The target is the damage-inducible protein DinB from Chryseobacterium.

Target sequence: MATTLIKDIIRQIHDLHDGDLWLDETFAKKIDQVNEIQAFTRPLPDLHSPAELLSHLIVWRRAVMGRLNGQVVRLELDDPSNWKTNDELRLAGWEALKKDFYQSKQEIIDLLNDKDDDYLDTFSVDYEKDFRYFLQGLVHHDLYHLGQLGISVKYLKK

Starting binder sequence: GSSDDDEEAIELLRELMEAAEDEFDAEEFGMDDNPLTAGVGFMVVAVRDPEVKKKLLEKYGMTEEQFDKLKDFVKKMMADPDLAADALAALQ

The predicted pose of the binder on its target:
Amino acid sequence: MATTLIKDIIRQIHDLHDGDLWLDETFAKKIDQVNEIQAFTRPLPDLHSPAELLSHLIVWRRAVMGRLNGQVVRLELDDPSNWKTNDELRLAGWEALKKDFYQSKQEIIDLLNDKDDDYLDTFSVDYEKDFRYFLQGLVHHDLYHLGQLGISVKYLKK
Amino acid sequence: GSSDDDEEAIELLRELMEAAEDEFDAEEFGMDDNPLTAGVGFMVVAVRDPEVKKKLLEKYGMTEEQFDKLKDFVKKMMADPDLAADALAALQ
């Protein structure tokens, strides 16, 4: 069975971290610019810190993986895990958070590596969406917050 | 001049933010509603995904020239935090 679409999604996930993206910025490049003090600092009250963004992405990456595994994973607007505070995140530390962020990417890749394009057409009755929707949504969500991470990192270096 | 171009680009960014609200479920994307980062975030998606760009041009009526102007403005903002701060102020 064809694998062109699933391999393209895998490529997009790799590209987010160390590929050739617009603005010449990837997660790896932006994260490498951030020291431990900056990681937990909001550059402005309404701009998230790098740590807040990475934690939020990890949570949603794993929520999507849960949905792909047949689970009903709901994150309400006010769920504390959606946006953990910088005080909470500082307790685990920046190195641990970065490691978990890269691990969450690898978990997605490992899940998809043996799949074909038919997997994308798998339908979730609970969400009334196919797995293509979840995976493309994951890539879009990562890209969206990558843009936000870029702004926050740029302000922190100002 | 360039300040007139910046004002037009900020208006295009506002239109992009409105499109982002239609296309990205705020609950699935969390509670981050900062207008500047929402618009930039959607722009990053649209530049990377041709189908999202196509939707922006066709459904929301942005011309290719306007898209390119907005793309250049976002690139300028990422290089210049003072411009980003001015854009945020204008969007609020």
């Amino acid at each position: 069975m064809a694998t062109t679409l699933i391999k393209d999604i895998i490529r997009q996930i790799h590209d987010l971290h160390d590929g050739d993206l617009w603005l010449d910025e990837t997660f790896a490049k932006k994260i490498d610019q951030v020291n431990e003090i900056q990681a937990f600092t909001r550059p402005l009250p309404d701009l998230h810190s790098p740590a807040e963004l990475l934690s939020h992405l990890i949570v949603w990456r794993r929520a999507v993986m849960g949905r792909l595994n047949g689970q009903v994973v709901r994150l309400e607007l006010d769920d504390p895990s959606n946006w953990k505070t910088n005080d909470e995140l500082r307790l685990a530390g920046w190195e641990a958070l970065k490691k978990d962020f890269y691990q969450s990417k690898q978990e997605i890749i490992d899940l998809l590596n043996d799949k074909d394009d038919d997997y994308l057409d798998t339908f979730s009755v609970d969400y009334e969406k196919d797995f293509r929707y979840f995976l493309q949504g994951l890539v879009h969500h990562d890209l969206y917050h990558l843009g936000q991470l870029g702004i926050s990192v740029k302000y922190l270096k100002k | 001049g360039s300040s007139d171009d910046d004002e037009e680009a900020i208006e295009l960014l506002r239109e992009l933010m409105e499109a982002a609200e239609d296309e990205f479920d705020a609950e699935e994307f969390g509670m981050d509603d900062n207008p500047l980062t929402a618009g930039v975030g959607f722009m990053v998606v649209a530049v990377r995904d041709p189908e999202v760009k196509k939707k922006l041009l066709e459904k929301y009526g942005m011309t290719e020239e306007q898209f390119d102007k907005l793309k250049d403005f976002v690139k300028k903002m990422m290089a210049d935090p003072d411009l980003a701060a001015d854009a945020l102020a204008a969007l609020q």

Every structure here was predicted, and every verdict on binding was computed from those models rather than measured.

The first trial introduced L36E and A85V into the binder, and the modelled interface deteriorated sharply. Leu36 in helix 2 had rested against the target's Ile151, while Ala85 in helix 5 made a backbone hydrogen bond to the target's Tyr155. The variant could not be placed reliably. A carboxylate beside isoleucine was a plausible liability, though the two mutations were not separated.

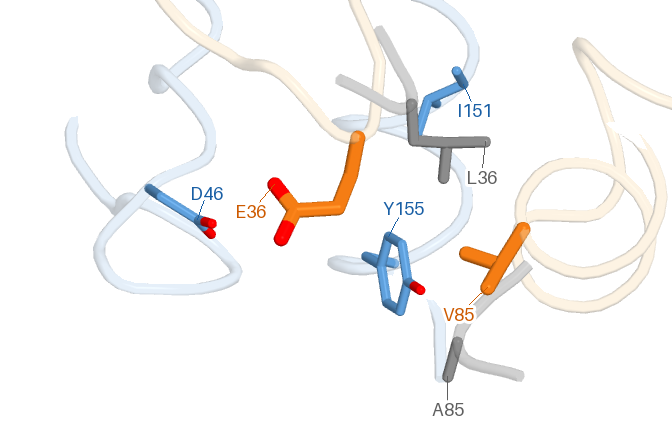
L36E and A85V near target Asp46, Ile151 and Tyr155, with old side chains gray, new ones orange and target residues blue. Each close-up shows one of several predicted models, with close polar atoms joined by dashes; some don't hold up in repeat predictions, and the text doesn't count them.

Together, F24W, F29Y, A38I and M78E were expected to hurt badly. The binder's loop residues Phe24 and Phe29 had both contacted target Tyr144, which Ala38 only grazed, and Met78 in helix 4 had covered target Gly150 and Ile151. No dependable complex emerged. Either crowding around Tyr144 or a charge on that nonpolar patch could have been responsible.

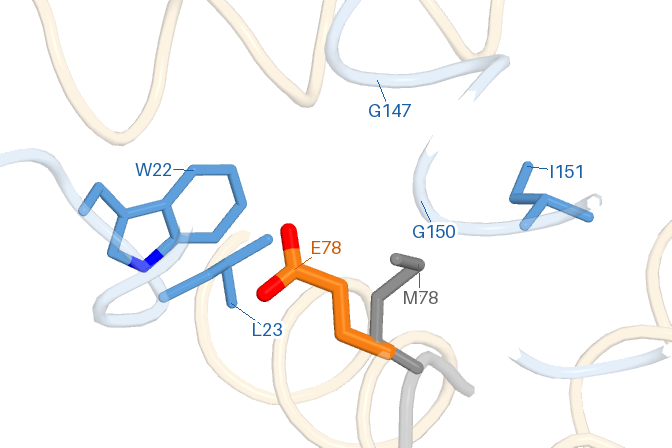
M78E overlaid on the parent's pose, with target Trp22, Leu23, Gly147, Gly150 and Ile151.

G41Y with K71F was expected to reduce affinity greatly. Gly41 in helix 2 had sat just at the edge of contact with the target's Leu143 and Tyr144, and Lys71 in helix 4 had lain against its Trp22. The binding mode became uncertain, perhaps because a tyrosine could not fit where glycine let the helices approach.

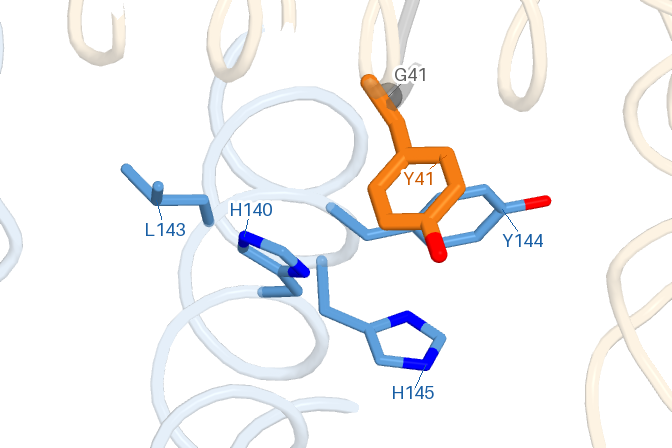
G41Y superimposed on the parent's pose, beside target His140, Leu143, Tyr144 and His145.

The modelled interface also deteriorated severely with T37D and K75M. Thr37 in helix 2 had hydrogen-bonded to target Gln148 and touched Ile151, while Lys75 in helix 4 leaned on target Leu23. Burying an aspartate may have been costly, but there was no trustworthy pose to inspect.

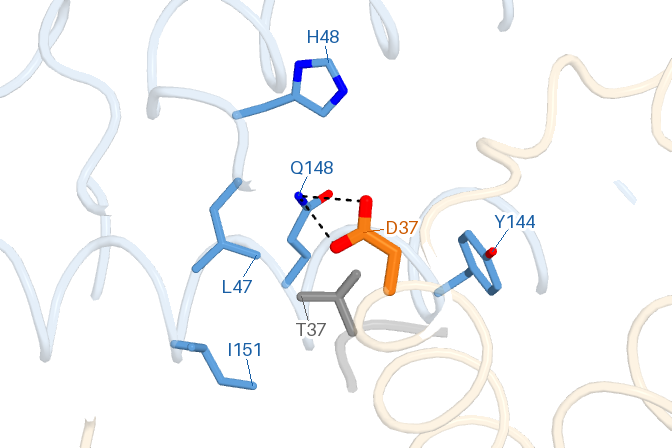
T37D among target Leu47, His48, Tyr144, Gln148 and Ile151.

The next trial combined M31D, D32P, V44L and V45A, which were expected to hurt considerably. In the binder's loop, Met31 had no consistent partner and Asp32 touched target His48. In helix 2, Val44 met target Leu143, and Val45 met His140, Leu143 and Tyr144. Stiffening the loop and reshaping this hydrophobic pair were both possible reasons why no convincing pose remained.

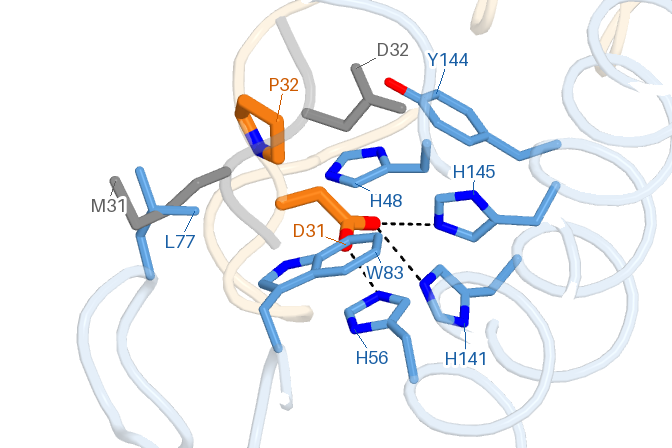
M31D and D32P with target His48, His56, Leu77, Trp83, His141, Tyr144 and His145.

V40W and V47F were expected to reduce affinity markedly. Both valines belonged to helix 2, with Val40 against the target's Gly147 and Ile151 and Val47 against its Trp22. The variant found no reliable placement, suggesting that at least one site lacked room for an aromatic ring.

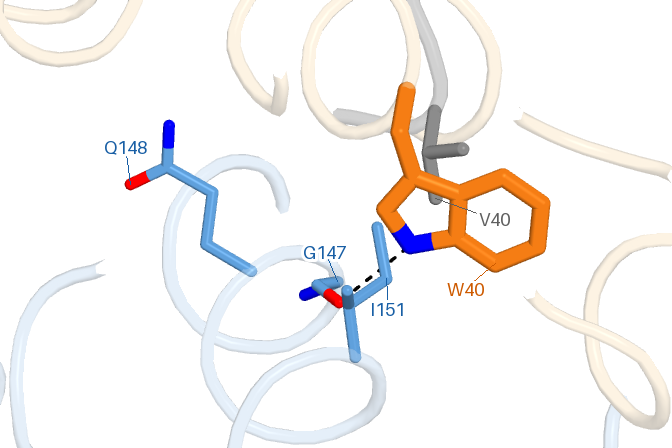
V40W next to target Gly147, Gln148 and Ile151.

With D33E and M78Y, the modelled interface improved. Neither residue at loop position 33 held a steady contact at this stage. Tyr78 kept methionine's packing on target Gly150 and Ile151, reached Leu23, and hydrogen-bonded to the backbone of Gly147, although the binder's Val40 lost touch with Ile151. A ring lying over the exposed glycine surface, anchored by its hydroxyl, seemed the likelier source of the gain. This design became the parent.

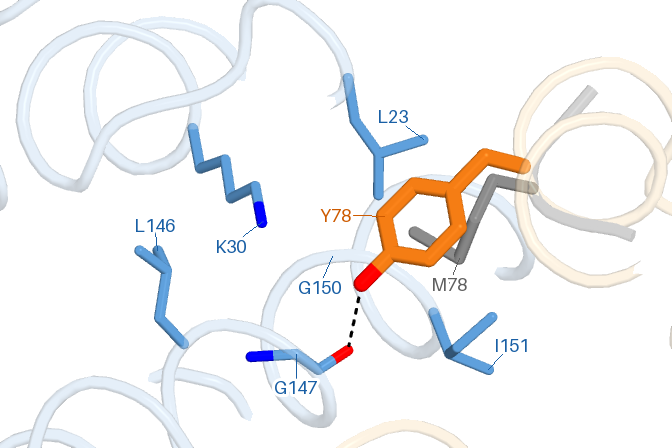
M78Y with target Leu23, Lys30, Leu146, Gly147, Gly150 and Ile151.

V47L and Y78V were expected to hurt. Leu47 still met the target's Trp22, but Val78 gave up the tyrosine's packing and hydrogen bond and merely brushed target Lys154. The binder's Ala84 and Ala85 also lost backbone hydrogen bonds to target Tyr155. Valine was probably too short to fill the site, and the parent was kept.

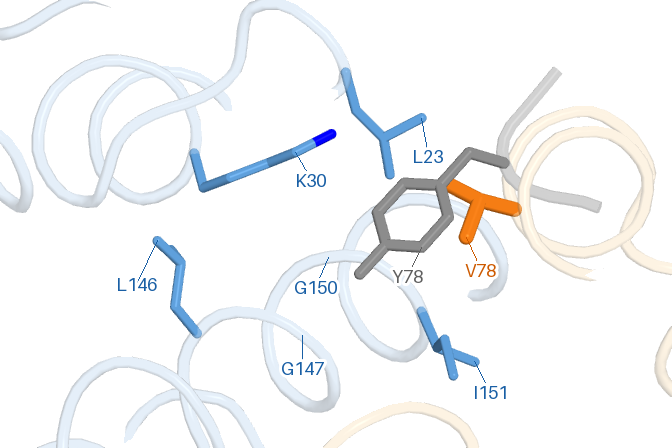
Y78V with target Leu23, Lys30, Leu146, Gly147, Gly150 and Ile151.

Pairing M31A with V47W made the modelled interface deteriorate drastically. In this parent, Met31 had touched target Tyr144, and Val47 still sat on target Trp22. As in the trial containing V47F, no credible complex formed. That hinted at a size limit at position 47, though trimming Met31 may have contributed.

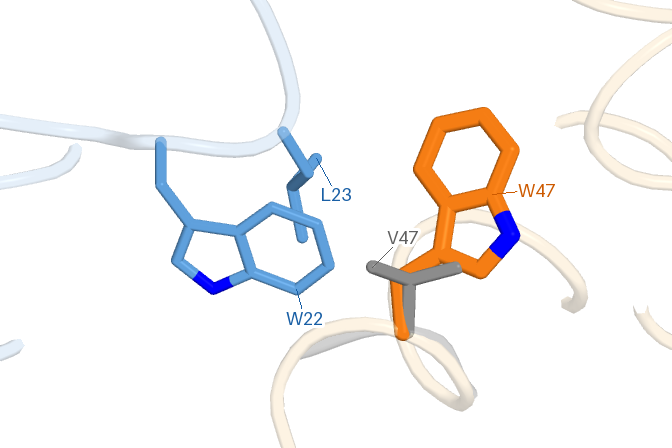
V47W beside target Trp22 and Leu23.

Y78H and L88K left the modelled interface about as good as before. His78 retained target Leu23 and Gly150 but lost Ile151 and the hydrogen bond to Gly147. Position 88 in helix 5, which had scarcely reached target Leu44, now formed a salt bridge to target Asp46. The new ion pair may have offset the smaller ring, and the parent stayed.

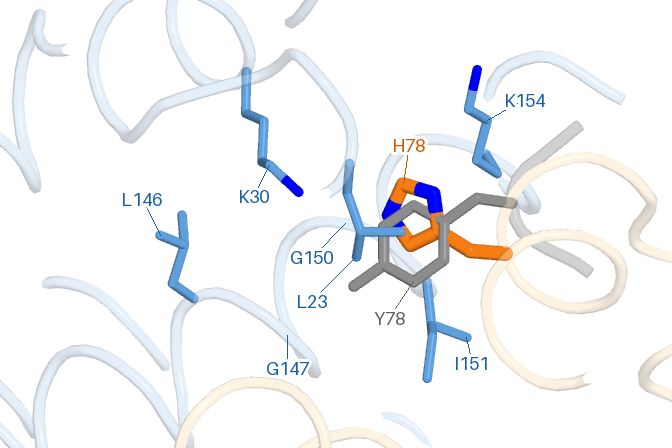
Y78H with target Leu23, Lys30, Leu146, Gly147, Gly150, Ile151 and Lys154.

A large loss of affinity was expected from F24V and V52N. Phe24 had packed against the target's Tyr144, whereas Val52 in helix 3 only skimmed its His140. The pose became unreliable. Since the variant with tryptophan at 24 had also fared poorly, phenylalanine may have been a particularly good fit, but neither substitution was tested alone.

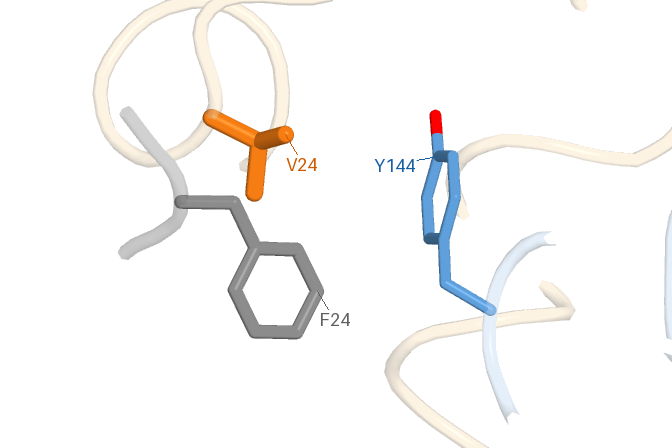
F24V laid onto the parent's pose, next to target Tyr144.

E28L and G41W were expected to hurt severely. The binder's loop residue Glu28 had contacted target Trp60, formed a salt bridge with Arg67 and made a backbone hydrogen bond to His141. Leucine could not supply that charge, and tryptophan again put bulk at Gly41, facing target Leu143 and Tyr144. Either might explain the absence of a dependable pose.

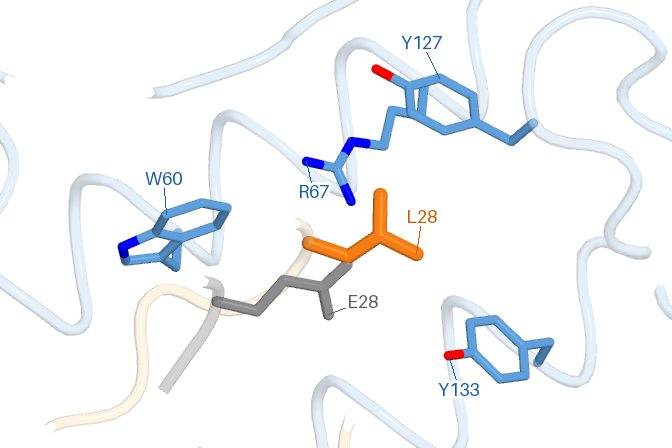
E28L with target Trp60, Arg67, Tyr127 and Tyr133.

K75R with A85F was expected to reduce affinity, though with some doubt. Arg75 rested on target Leu23 as lysine had. Phe85 kept contact with target Tyr155 and added Leu44, but the backbone hydrogen bonds from binder positions 84 and 85 to Tyr155 disappeared. The ring may have nudged helix 5 out of place, and neither mutation was kept.

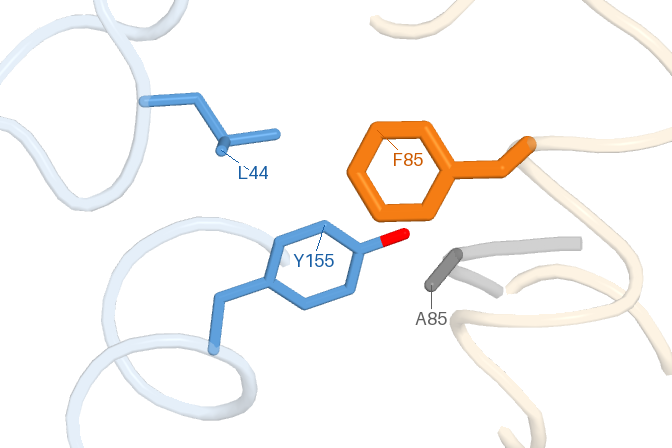
A85F with target Leu44 and Tyr155.

T37S and F42L, both in helix 2, were expected to enhance affinity. Ser37 touched target Leu47 and Gln148 more lightly than threonine had, while Leu42 packed on target Tyr144, which phenylalanine had hardly reached. The binder's Val40 and Met77 gained contact with target Ile151, and Val44 with Gly147, at the cost of Met43's contact with Trp22 and Ala84's with Tyr155. Smaller side chains may have let the helix settle closer. Both were carried forward.

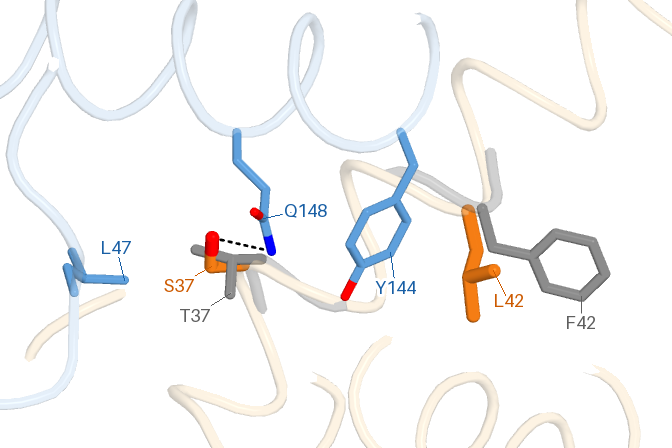
T37S and F42L with target Leu47, Tyr144 and Gln148.

Under E27Y, L42I, V47A and A89V, the modelled interface deteriorated. Glu27 in the binder's loop had loosely bordered target Trp60 and Leu77, whereas Tyr27 lay on Gly137 and His141 and hydrogen-bonded to the backbones of Phe134 and Leu138. Ile42 and Ala47 kept their partners, Val89 packed on target Leu44, and the binder's Val44 lost target Trp22. These contacts did not readily explain the decline, and the parent stood.

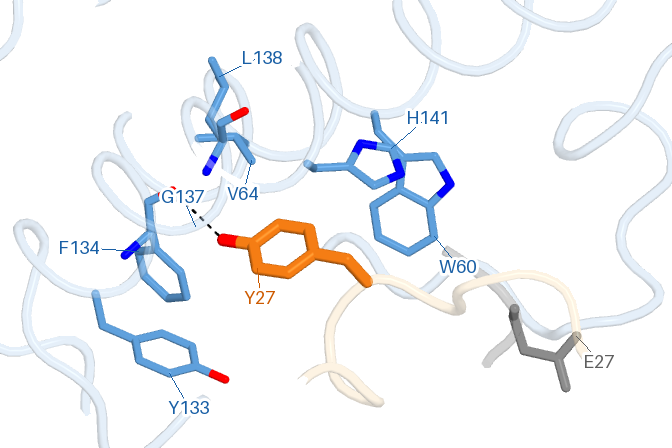
E27Y with the old binder laid onto the new pose, near target Trp60, Tyr133, Phe134, Gly137, Leu138 and His141.

The combination of E21Y, R48Q, D49Y and L91A was expected to help. Binder positions 21 and 91 made no steady contact before or after. Arg48, ending helix 2, had paired with target Asp15 but also sat near the like charge of Arg11. Gln48 shed both interactions, kept the packing on target Leu21 and Leu143, and hydrogen-bonded to the backbone of Trp22. Next door, Asp49 had engaged only target His140, while Tyr49 spread across Gln12, Val139, His140 and Leu143 and hydrogen-bonded to Gln12. This broader, neutral surface probably outweighed losses elsewhere, including Leu42's contact with target Tyr144. All four mutations entered the parent.

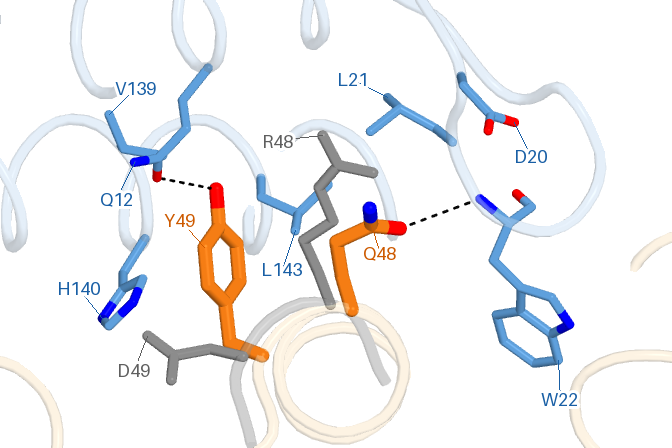
R48Q and D49Y with target Gln12, Asp20, Leu21, Trp22, Val139, His140 and Leu143.

Y78P and L88I were expected to reduce affinity greatly. Tyr78 had spanned target Leu23, Glu25, Gly150 and Ile151 and bonded to Gly147, but proline only grazed Lys154 and may have distorted helix 4. Position 88 moved from target Leu47 and Ile151 to Leu44 and Tyr155. As with valine, removing the ring at 78 looked costly, and the parent was retained.

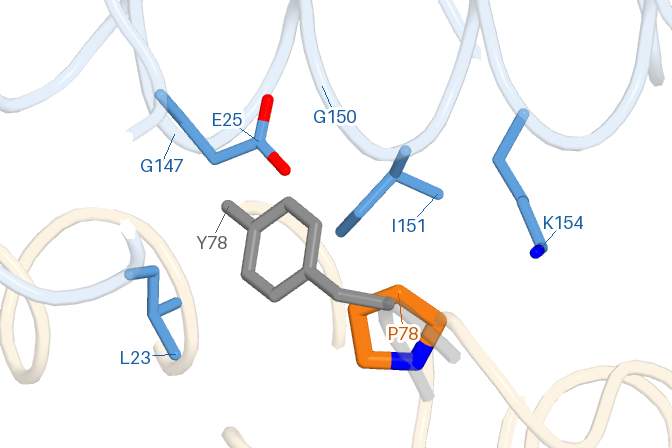
Y78P with target Leu23, Glu25, Gly147, Gly150, Ile151 and Lys154.

The best design therefore carried E21Y, D33E, T37S, F42L, R48Q, D49Y, M78Y and L91A. Its interface was confidently modelled and was expected to be far better than the starting one.

Final binder sequence: GSSDDDEEAIELLRELMEAAYDEFDAEEFGMDENPLSAGVGLMVVAVQYPEVKKKLLEKYGMTEEQFDKLKDFVKKMYADPDLAADALAAAQ

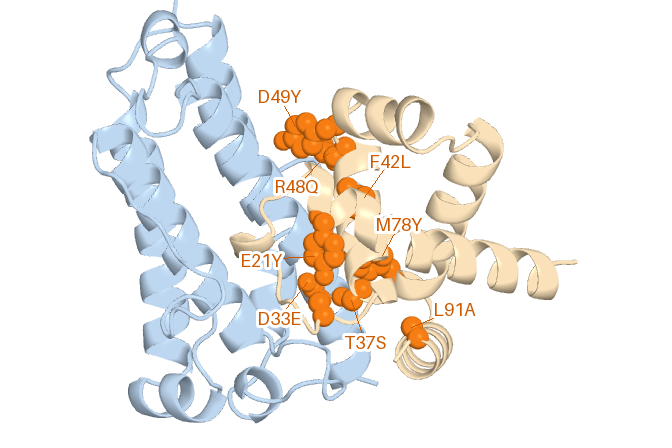
The final complex, with the target pale blue, the binder pale orange and side chains that differ from the start as orange spheres.

Because mutations always came in groups, the preferences at individual positions remained inferences. The predictions favored a compact helix 2 against the target's His140 to Ile151 stretch and Trp22, with glycine at 41, valines at 40, 44, 45 and 47, and serine at 37 bonding to target Gln148. Around it they favored binder rings on exposed patches: Tyr78 over target Gly150 and Ile151, Tyr49 beside Val139 and His140, and Phe24 and Phe29 on Tyr144. Polar contacts completed the interface, from binder Gln48 to the target's Trp22 backbone, Glu33 to Tyr144 and Gln148, Asn34 to Asp46, and Asp82 to Lys158. The predictions argued against aromatics at binder positions 40, 41 and 47, acids facing target Ile151, and valine or proline in place of the ring at 78.